Q: The target is a Pseudoalteromonas helix-hairpin-helix DNA-binding motif class 1 domain-containing protein, possibly just one domain of it.

Target sequence: MHIKRMLLITSLLFFTHSYAAEKAPSLLTPKSQPDNIEHIRVINVNSAHLEELAALPGIGKKKAQAIIDYRIKHGNFFDLTSLSQVKGIGQGILGKLEGKVAF

Starting binder sequence: SEEEERERLRERAYRRIKLMFRSFKRLIRRYRGKRLTLVRVRNLRSLLKNMKSQMKLYVELGGDRREARKFKRKYRKLKRKYKRVVRRYERQN

Here is the predicted structure of the unmutated complex.
């Protein structure tokens, strides 16, 4: 019986499975939200295009290009501290990026 | 040459694995006295995923098996720490 499959699709996003801490699947379900789903939009600095990076606080077109150039030459970033290797990205900018970037 | 490039990439993977272990431990210490946010927890999870990927790449590029076993042991310890972070996050939220 797969009527339950239809109900899951119409009222919920598919869970990422019960494989781990399970917090992530619960946060992806809009079922019990008070009529609104909030997708926290973060920018993945390892795959983002120039315009997406330039939209980050404290990151303009020049710094966005520097991020791209750095990741091509040196490999992917893995935390905020590794972003500081890019010229012009210091602690002030890193503070503004907290909560807005993914790796 | 291809062999020189392979060795360069292997060495890079090795260094990045070590940096990622250090970074994870630093973040855990930094968060010890702070509120856990979803973004912070997700970035720790992503860091573990990236560690595992780099460890796999290191082996694929002919990395030393003894070093790979050491990495795997350290990774499992960090994964246990991550599980504790998730439980703490759930209690706070």
């Amino acid at each position: 019986m797969h009527i339950k499959r239809m109900l899951l699709i119409t009222s919920l996003l598919f869970f990422t499975h019960s494989y781990a801490a399970e917090k992530a699947p619960s946060l992806l379900t809009p079922k019990s939200q008070p009529d609104n789903i909030e997708h926290i939009r973060v920018i993945n600095v390892n795959s983002a295009h120039l315009e997406e990076l330039a939209a980050l606080p404290g990151i303009g077109k020049k710094k966005a290009q520097a991020i791209i150039d750095y990741r091509i030459k040196h490999g992917n970033f893995f935390d905020l501290t590794s972003l500081s290797q890019v010229k012009g990205i210091g602690q002030g900018i890193l503070g503004k990026l907290e909560g807005k970037v993914a790796f | 040459s291809e062999e020189e490039e392979r060795e360069r990439l292997r060495e890079r993977a090795y260094r990045r694995i070590k940096l990622m272990f250090r970074s994870f431990k630093r973040l855990i210490r930094r968060y010890r006295g702070k509120r856990l946010t979803l973004v912070r927890v997700r970035n720790l999870r992503s860091l573990l995923k990236n560690m595992k990927s780099q460890m796999k790449l290191y082996v694929e590029l002919g990395g030393d098996r003894r070093e790979a076993r050491k990495f795997k042991r350290k990774y499992r310890k960090l994964k246990r720490k991550y599980k504790r972070v998730v439980r703490r996050y759930e209690r706070q939220n």

A: Every structure and binding outcome here is a computed prediction, not a measurement.

Q: Would the binder's N43D variant bind more weakly than the start, or more strongly?

A: More weakly, by prediction. Binder N43, in helix 2, hydrogen-bonds to the backbone of target V101 and rests against target F103. With aspartate, no reliable pose emerges. Aspartate is similar in size but charged and unable to donate a hydrogen bond, which may make it a poor partner for that backbone.

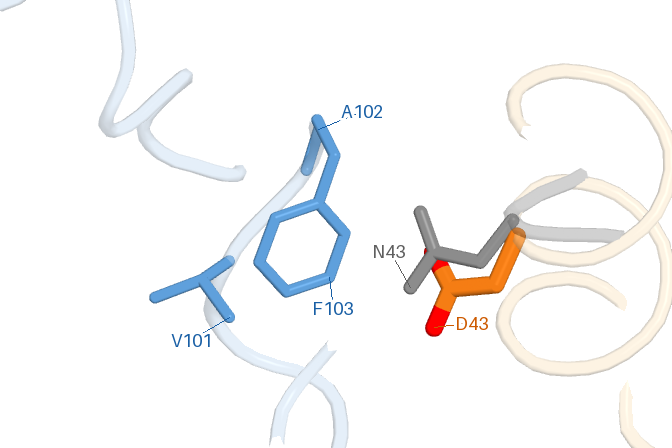
N43D laid onto the earlier pose, with the old side chain gray, the new one orange, and target V101, A102 and F103 blue. These views use one predicted model apiece and draw its polar contacts as dashes; some don't hold up in repeat predictions, and the text doesn't count them.

Q: How does R45F look for binding?

A: Poor; predicted binding deteriorates. Binder R45, in helix 2, has no consistent target contact, yet the phenylalanine design cannot be placed with confidence. The contacts don't explain why.

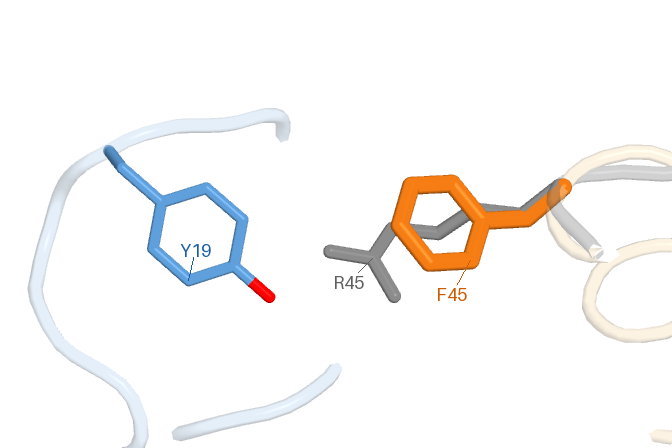
R45F laid onto the earlier pose, with target Y19.

Q: Does the R40M design bind more tightly or more loosely than the start?

A: More loosely, as modelled. Binder R40, in helix 2, forms a salt bridge with target E98. Neutral methionine cannot supply that pairing, which may be why the pose becomes uncertain.

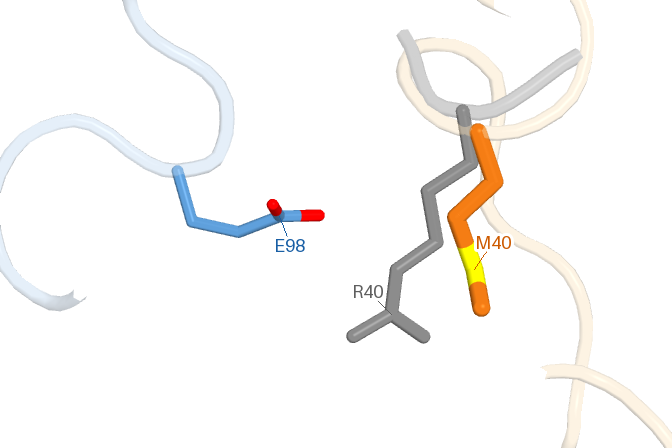
R40M laid onto the earlier pose, with target E98.

Q: Good or bad for binding: S53E?

A: Good, in the prediction, making this the best design so far. Neither side chain at this helix 2 position contacts the target consistently, but the pose shifts. Binder V41 now meets target L27, binder R42 forms a salt bridge with target D35, and binder R45 hydrogen-bonds to the backbone of target S26. The benefit seems indirect.

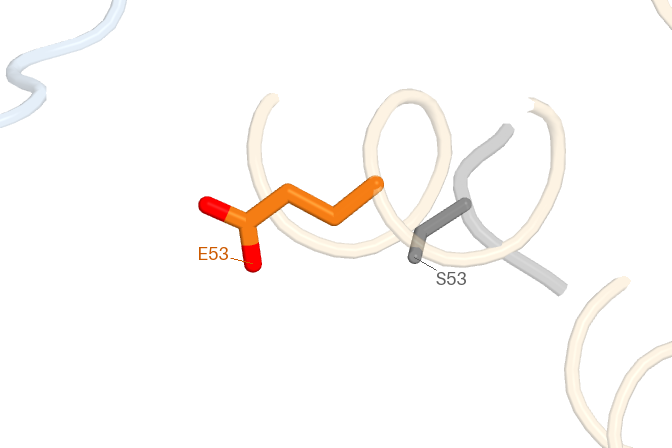
S53E, with no target residue close enough to draw.

Q: With S53E carried forward, does N43H make the binder hold on more or less avidly?

A: Less avidly, the prediction suggests. Asparagine's bond to the target V101 backbone and its packing against target F103 give way to an unsettled pose. Histidine can donate a hydrogen bond, but its ring may not fit where the small amide does.

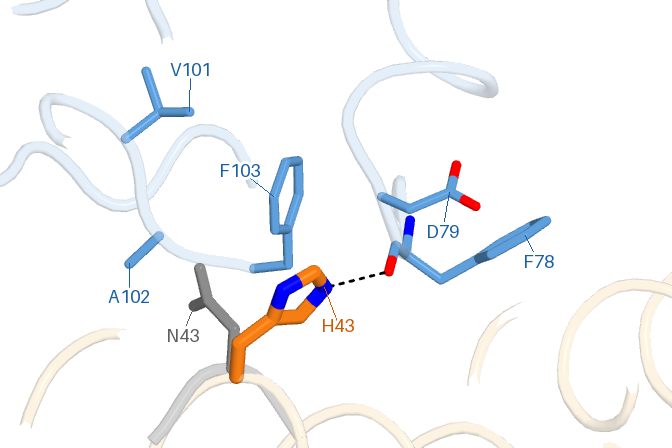
N43H, with target F78, D79, V101, A102 and F103.

Q: Is binding preserved with R16M?

A: No, predicted binding is reduced. Binder R16, in helix 1, hydrogen-bonds to the backbone of target N76, while the methionine design has no dependable placement. A long side chain without arginine's polar tip is apparently not enough.

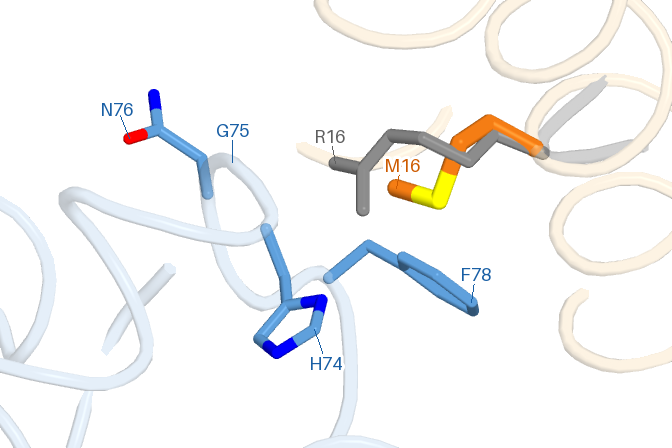
R16M laid onto the earlier pose, with target H74, G75, N76 and F78.

Q: Would L19W bind more weakly than the best design so far, or more strongly?

A: Much more weakly, by prediction. Binder L19, in helix 1, only grazes target F78 in the S53E design, and with tryptophan no convincing pose appears. The bulky indole may crowd this spot instead of improving the packing.

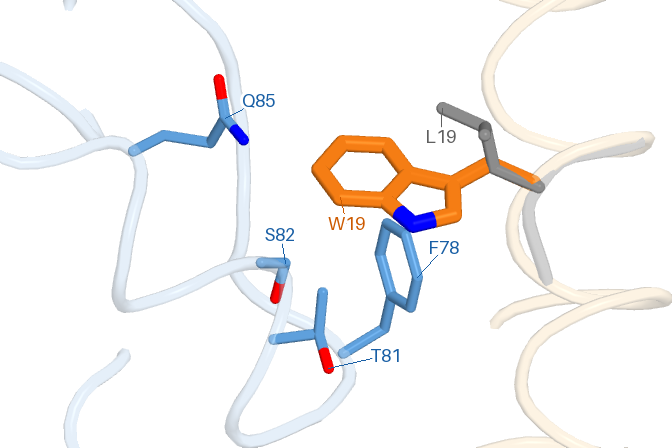
L19W laid onto the earlier pose, with target F78, T81, S82 and Q85.

Q: How does M20F look?

A: Very poor; computed binding deteriorates sharply. Binder M20, also in helix 1, lies against target F78, and phenylalanine leaves the pose in doubt. Flexible methionine can plausibly mould itself to the target's ring in a way that another rigid ring cannot.

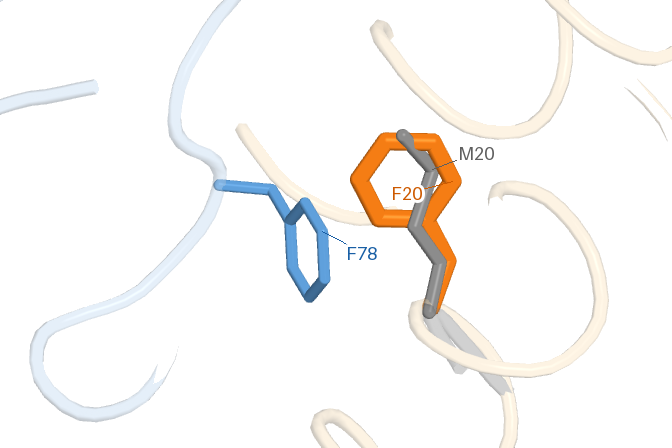
M20F laid onto the earlier pose, with target F78.

Q: Does N43S make binding tighter or looser?

A: Far looser, as modelled. The pose is again unreliable, and serine may be too short to reach the target V101 backbone or cover target F103. Since aspartate and histidine also fare worse, binder position 43 seems to need asparagine's combination of size and neutral amide.

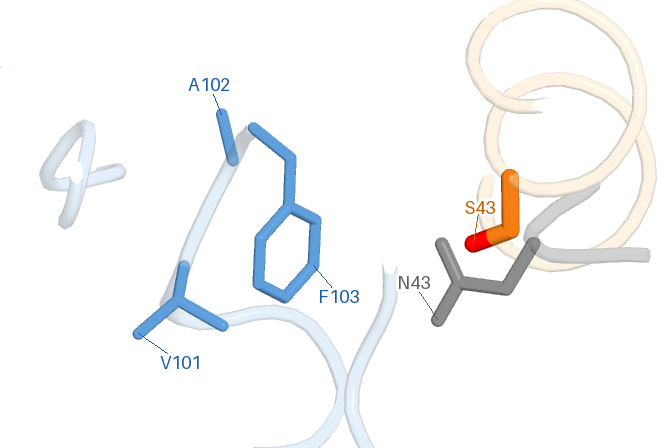
N43S, with target V101, A102 and F103.

Q: Is M51L good or bad for binding?

A: Good, by prediction, so it joins S53E in the best design so far. Neither methionine nor leucine at this helix 2 position keeps a target contact, and binder R42 loses its salt bridge with target D35. Leucine might steady the binder's own fold, but the contacts don't account for the gain.

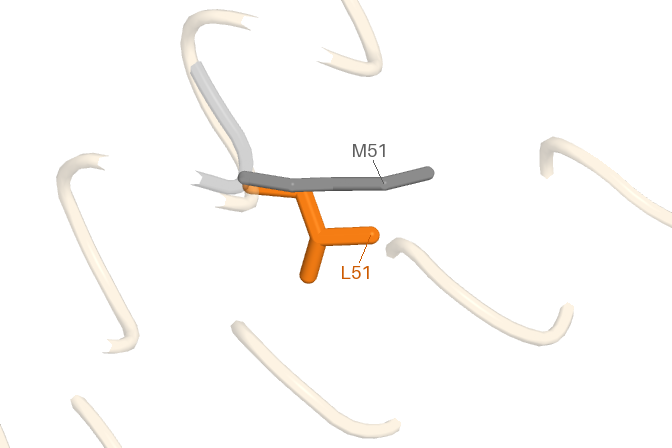
M51L, with no target residue close enough to draw.

Q: After R12L, does the binder bind more or less avidly?

A: Less avidly, as computed. Binder R12, in helix 1, hydrogen-bonds to the backbone of target K73 and leans on target H74. Leucine makes no lasting contact, and the pose moves. Arginine's reach and hydrogen-bond donors probably suit this end of a target helix, where backbone carbonyls tend to be exposed.

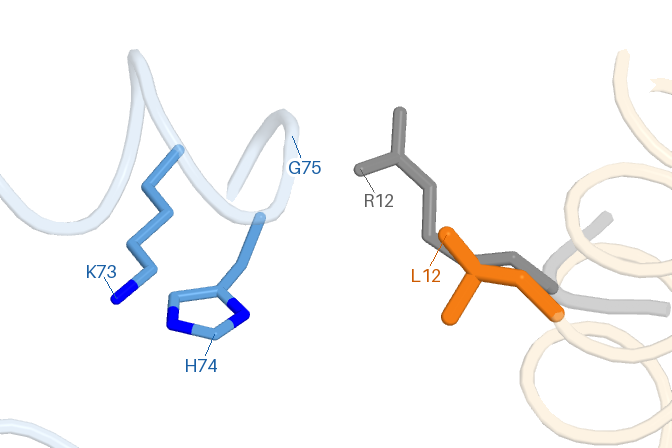
R12L, with target K73, H74 and G75.

Q: Is binding preserved in the L38Y design?

A: Preserved and improved, in the prediction, so the change is kept. Binder L38, in helix 2, touches target L27 and I40; in a shifted pose, tyrosine lies against target P30, Q33 and P34. Aromatic rings often pack well with prolines, which may help along this loop. Binder V41 also gains target P30, and binder R45 hydrogen-bonds to the backbone of target L27 and L28.

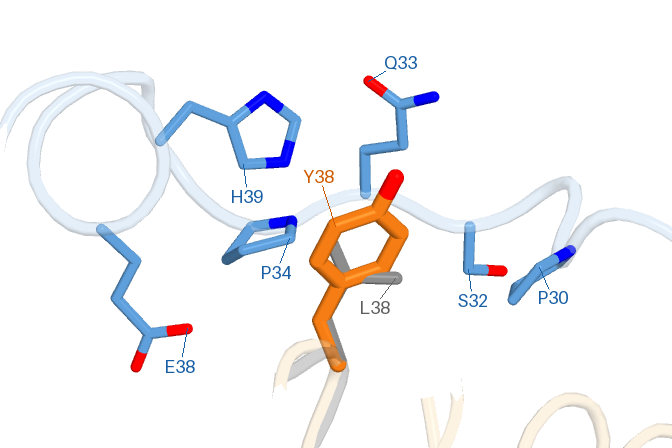
L38Y, with the old binder laid onto the new pose and target residues including P30, Q33 and P34.

Q: Would N50Q weaken binding or strengthen it?

A: It is expected to strengthen it, and is carried forward. Binder N50, in helix 2, merely brushes target F77 and F103. Glutamine hydrogen-bonds to the backbone of target F77 and packs against target F78, so its extra methylene seems to bring the amide within reach. Binder R42 also gains packing with target A102 and a bond to the target F103 backbone, while binder R26 loses its hydrogen bond to target T81.

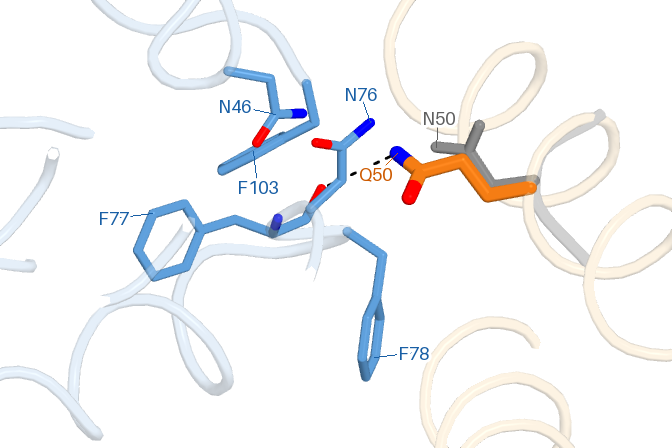
N50Q, with target N46, N76, F77, F78 and F103.

Q: How does E90R look for binding?

A: Unremarkable, with predicted binding about unchanged, so the best design so far stands. Binder E90, in helix 3, hydrogen-bonds to the backbone of target K31 and S32 and to that serine's side chain, and rests on the lysine. Arginine instead bonds to the backbone of target T29. The pose shifts, and binder R45 loses its bond to target L28. One hold on the loop seems to replace another.

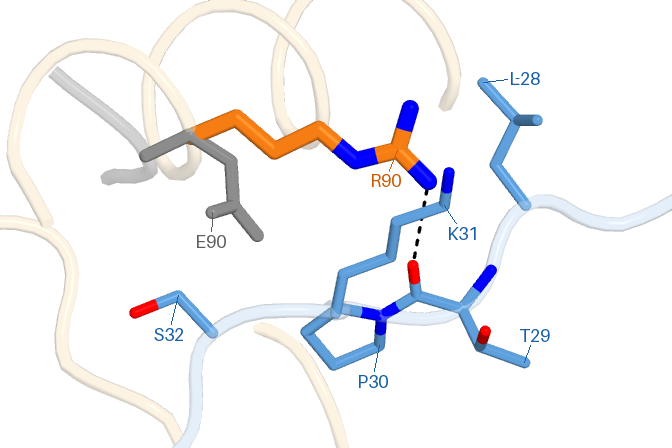
E90R, with target L28 through S32.

Q: Does R45K bind more tightly or more loosely than the best design so far?

A: Neither; it is predicted to bind about as well, and is not kept. Lysine preserves arginine's packing against target L27 and hydrogen bond to target T29, but not its bonds to the backbone of target L27 and L28. Binder Y38 gains target I37, while binder R16 and R42 lose packing with target F78 and A102, respectively. Given the earlier phenylalanine result, a long, positive side chain may matter more than those particular bonds.

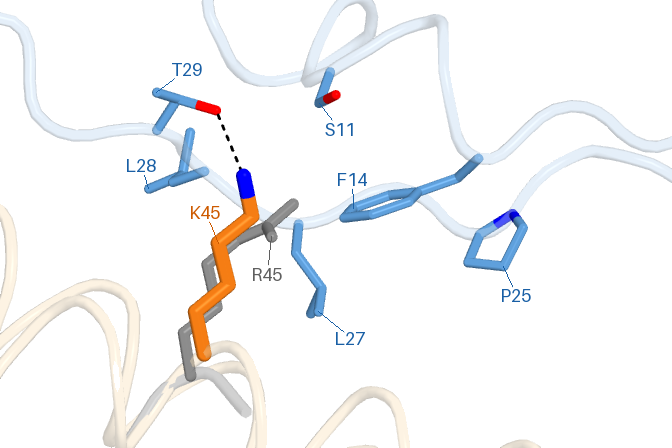
R45K, with target residues including L27, L28 and T29.

Q: Good or bad for binding: V86I?

A: Neither, as modelled, so valine stays. Binder V86, in helix 3, sits against target L28, and the larger isoleucine reaches target P30 too. Binder R26 regains its bond to target T81, but binder K83 loses contact with target L28. These gains and losses may cancel.

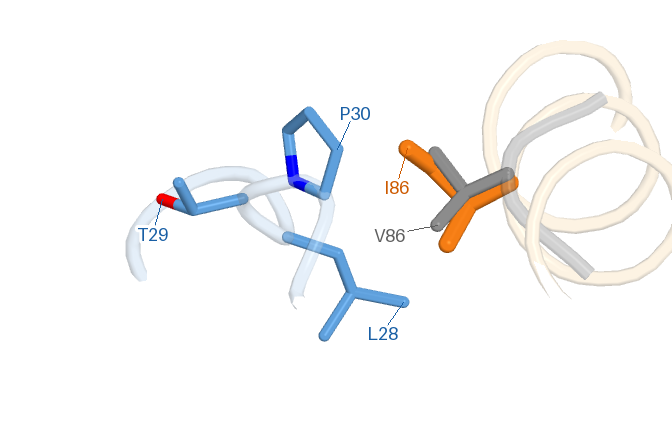
V86I, with target L28, T29 and P30.

Q: After V39L, K49R, E90R and N93Q together, is binding more or less avid?

A: More avid, by prediction, and all four are kept. In helix 2, binder V39 touches target G99, whereas leucine spreads across target V42, G99, V101 and A102. Binder K49 skims target L27, and arginine skims target F103 as well. Binder R90 again trades target K31 and S32 for the T29 backbone. At the binder's tip, N93 grazes target S32, and glutamine also grazes target P34.

Elsewhere, binder R45 gains packing with target T29 but loses its bond to target L28, and binder Y38 and Y89 lose packing with target P34 and S32, respectively. Leucine's broader nonpolar contact is a plausible contributor, and E90R alone is about neutral, but no single change can be credited.

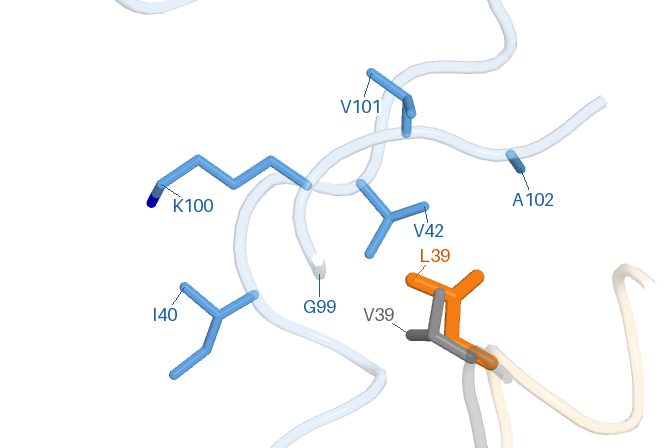
V39L, with target residues including V42, G99, V101 and A102.

Q: Which design is best overall?

A: The one combining L38Y, V39L, K49R, N50Q, M51L, S53E, E90R and N93Q. It is predicted to bind far better than the start, with a confidently modelled interface.

Its sequence: SEEEERERLRERAYRRIKLMFRSFKRLIRRYRGKRLTYLRVRNLRSLLRQLKEQMKLYVELGGDRREARKFKRKYRKLKRKYKRVVRRYRRQQ

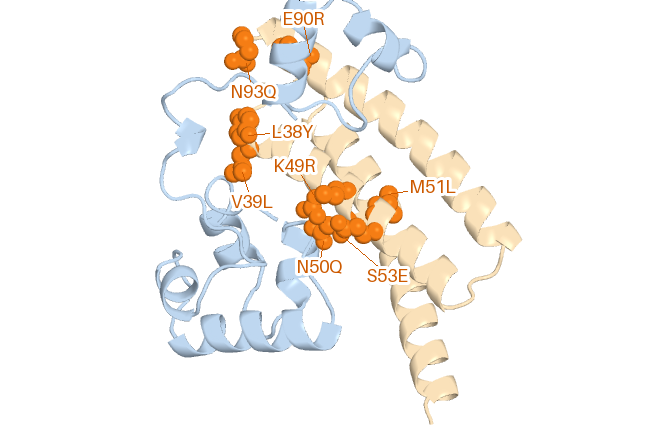
The whole final complex, with the target pale blue, the binder pale orange, and side chains that differ from the start as orange spheres.

Q: What does this target want from a binder?

A: The predictions favor hydrogen-bond donors that reach its backbone: binder R12 and R16 for target K73, H74 and N76, binder Q50 for target F77, and especially binder N43 for target V101 and F103. Binder R40 and R26 supply positive partners for target E98 and D79.

They also favor fitted packing. Binder M20 and L47 offer nonaromatic, hydrophobic surfaces to target F78, and binder L39 covers the patch around target V101. The target loop from L27 to Q33 meets binder Y38, Y82, V86 and Y89, along with arginine or lysine at binder position 45. Binder L51 and E53 are favored without steady contacts of their own.

The predictions argue against replacing binder R12, R16, R40 or R45 with nonpolar side chains, exchanging binder N43 for aspartate, histidine or serine, and putting bulky aromatics at binder positions 19 and 20, beside target F78.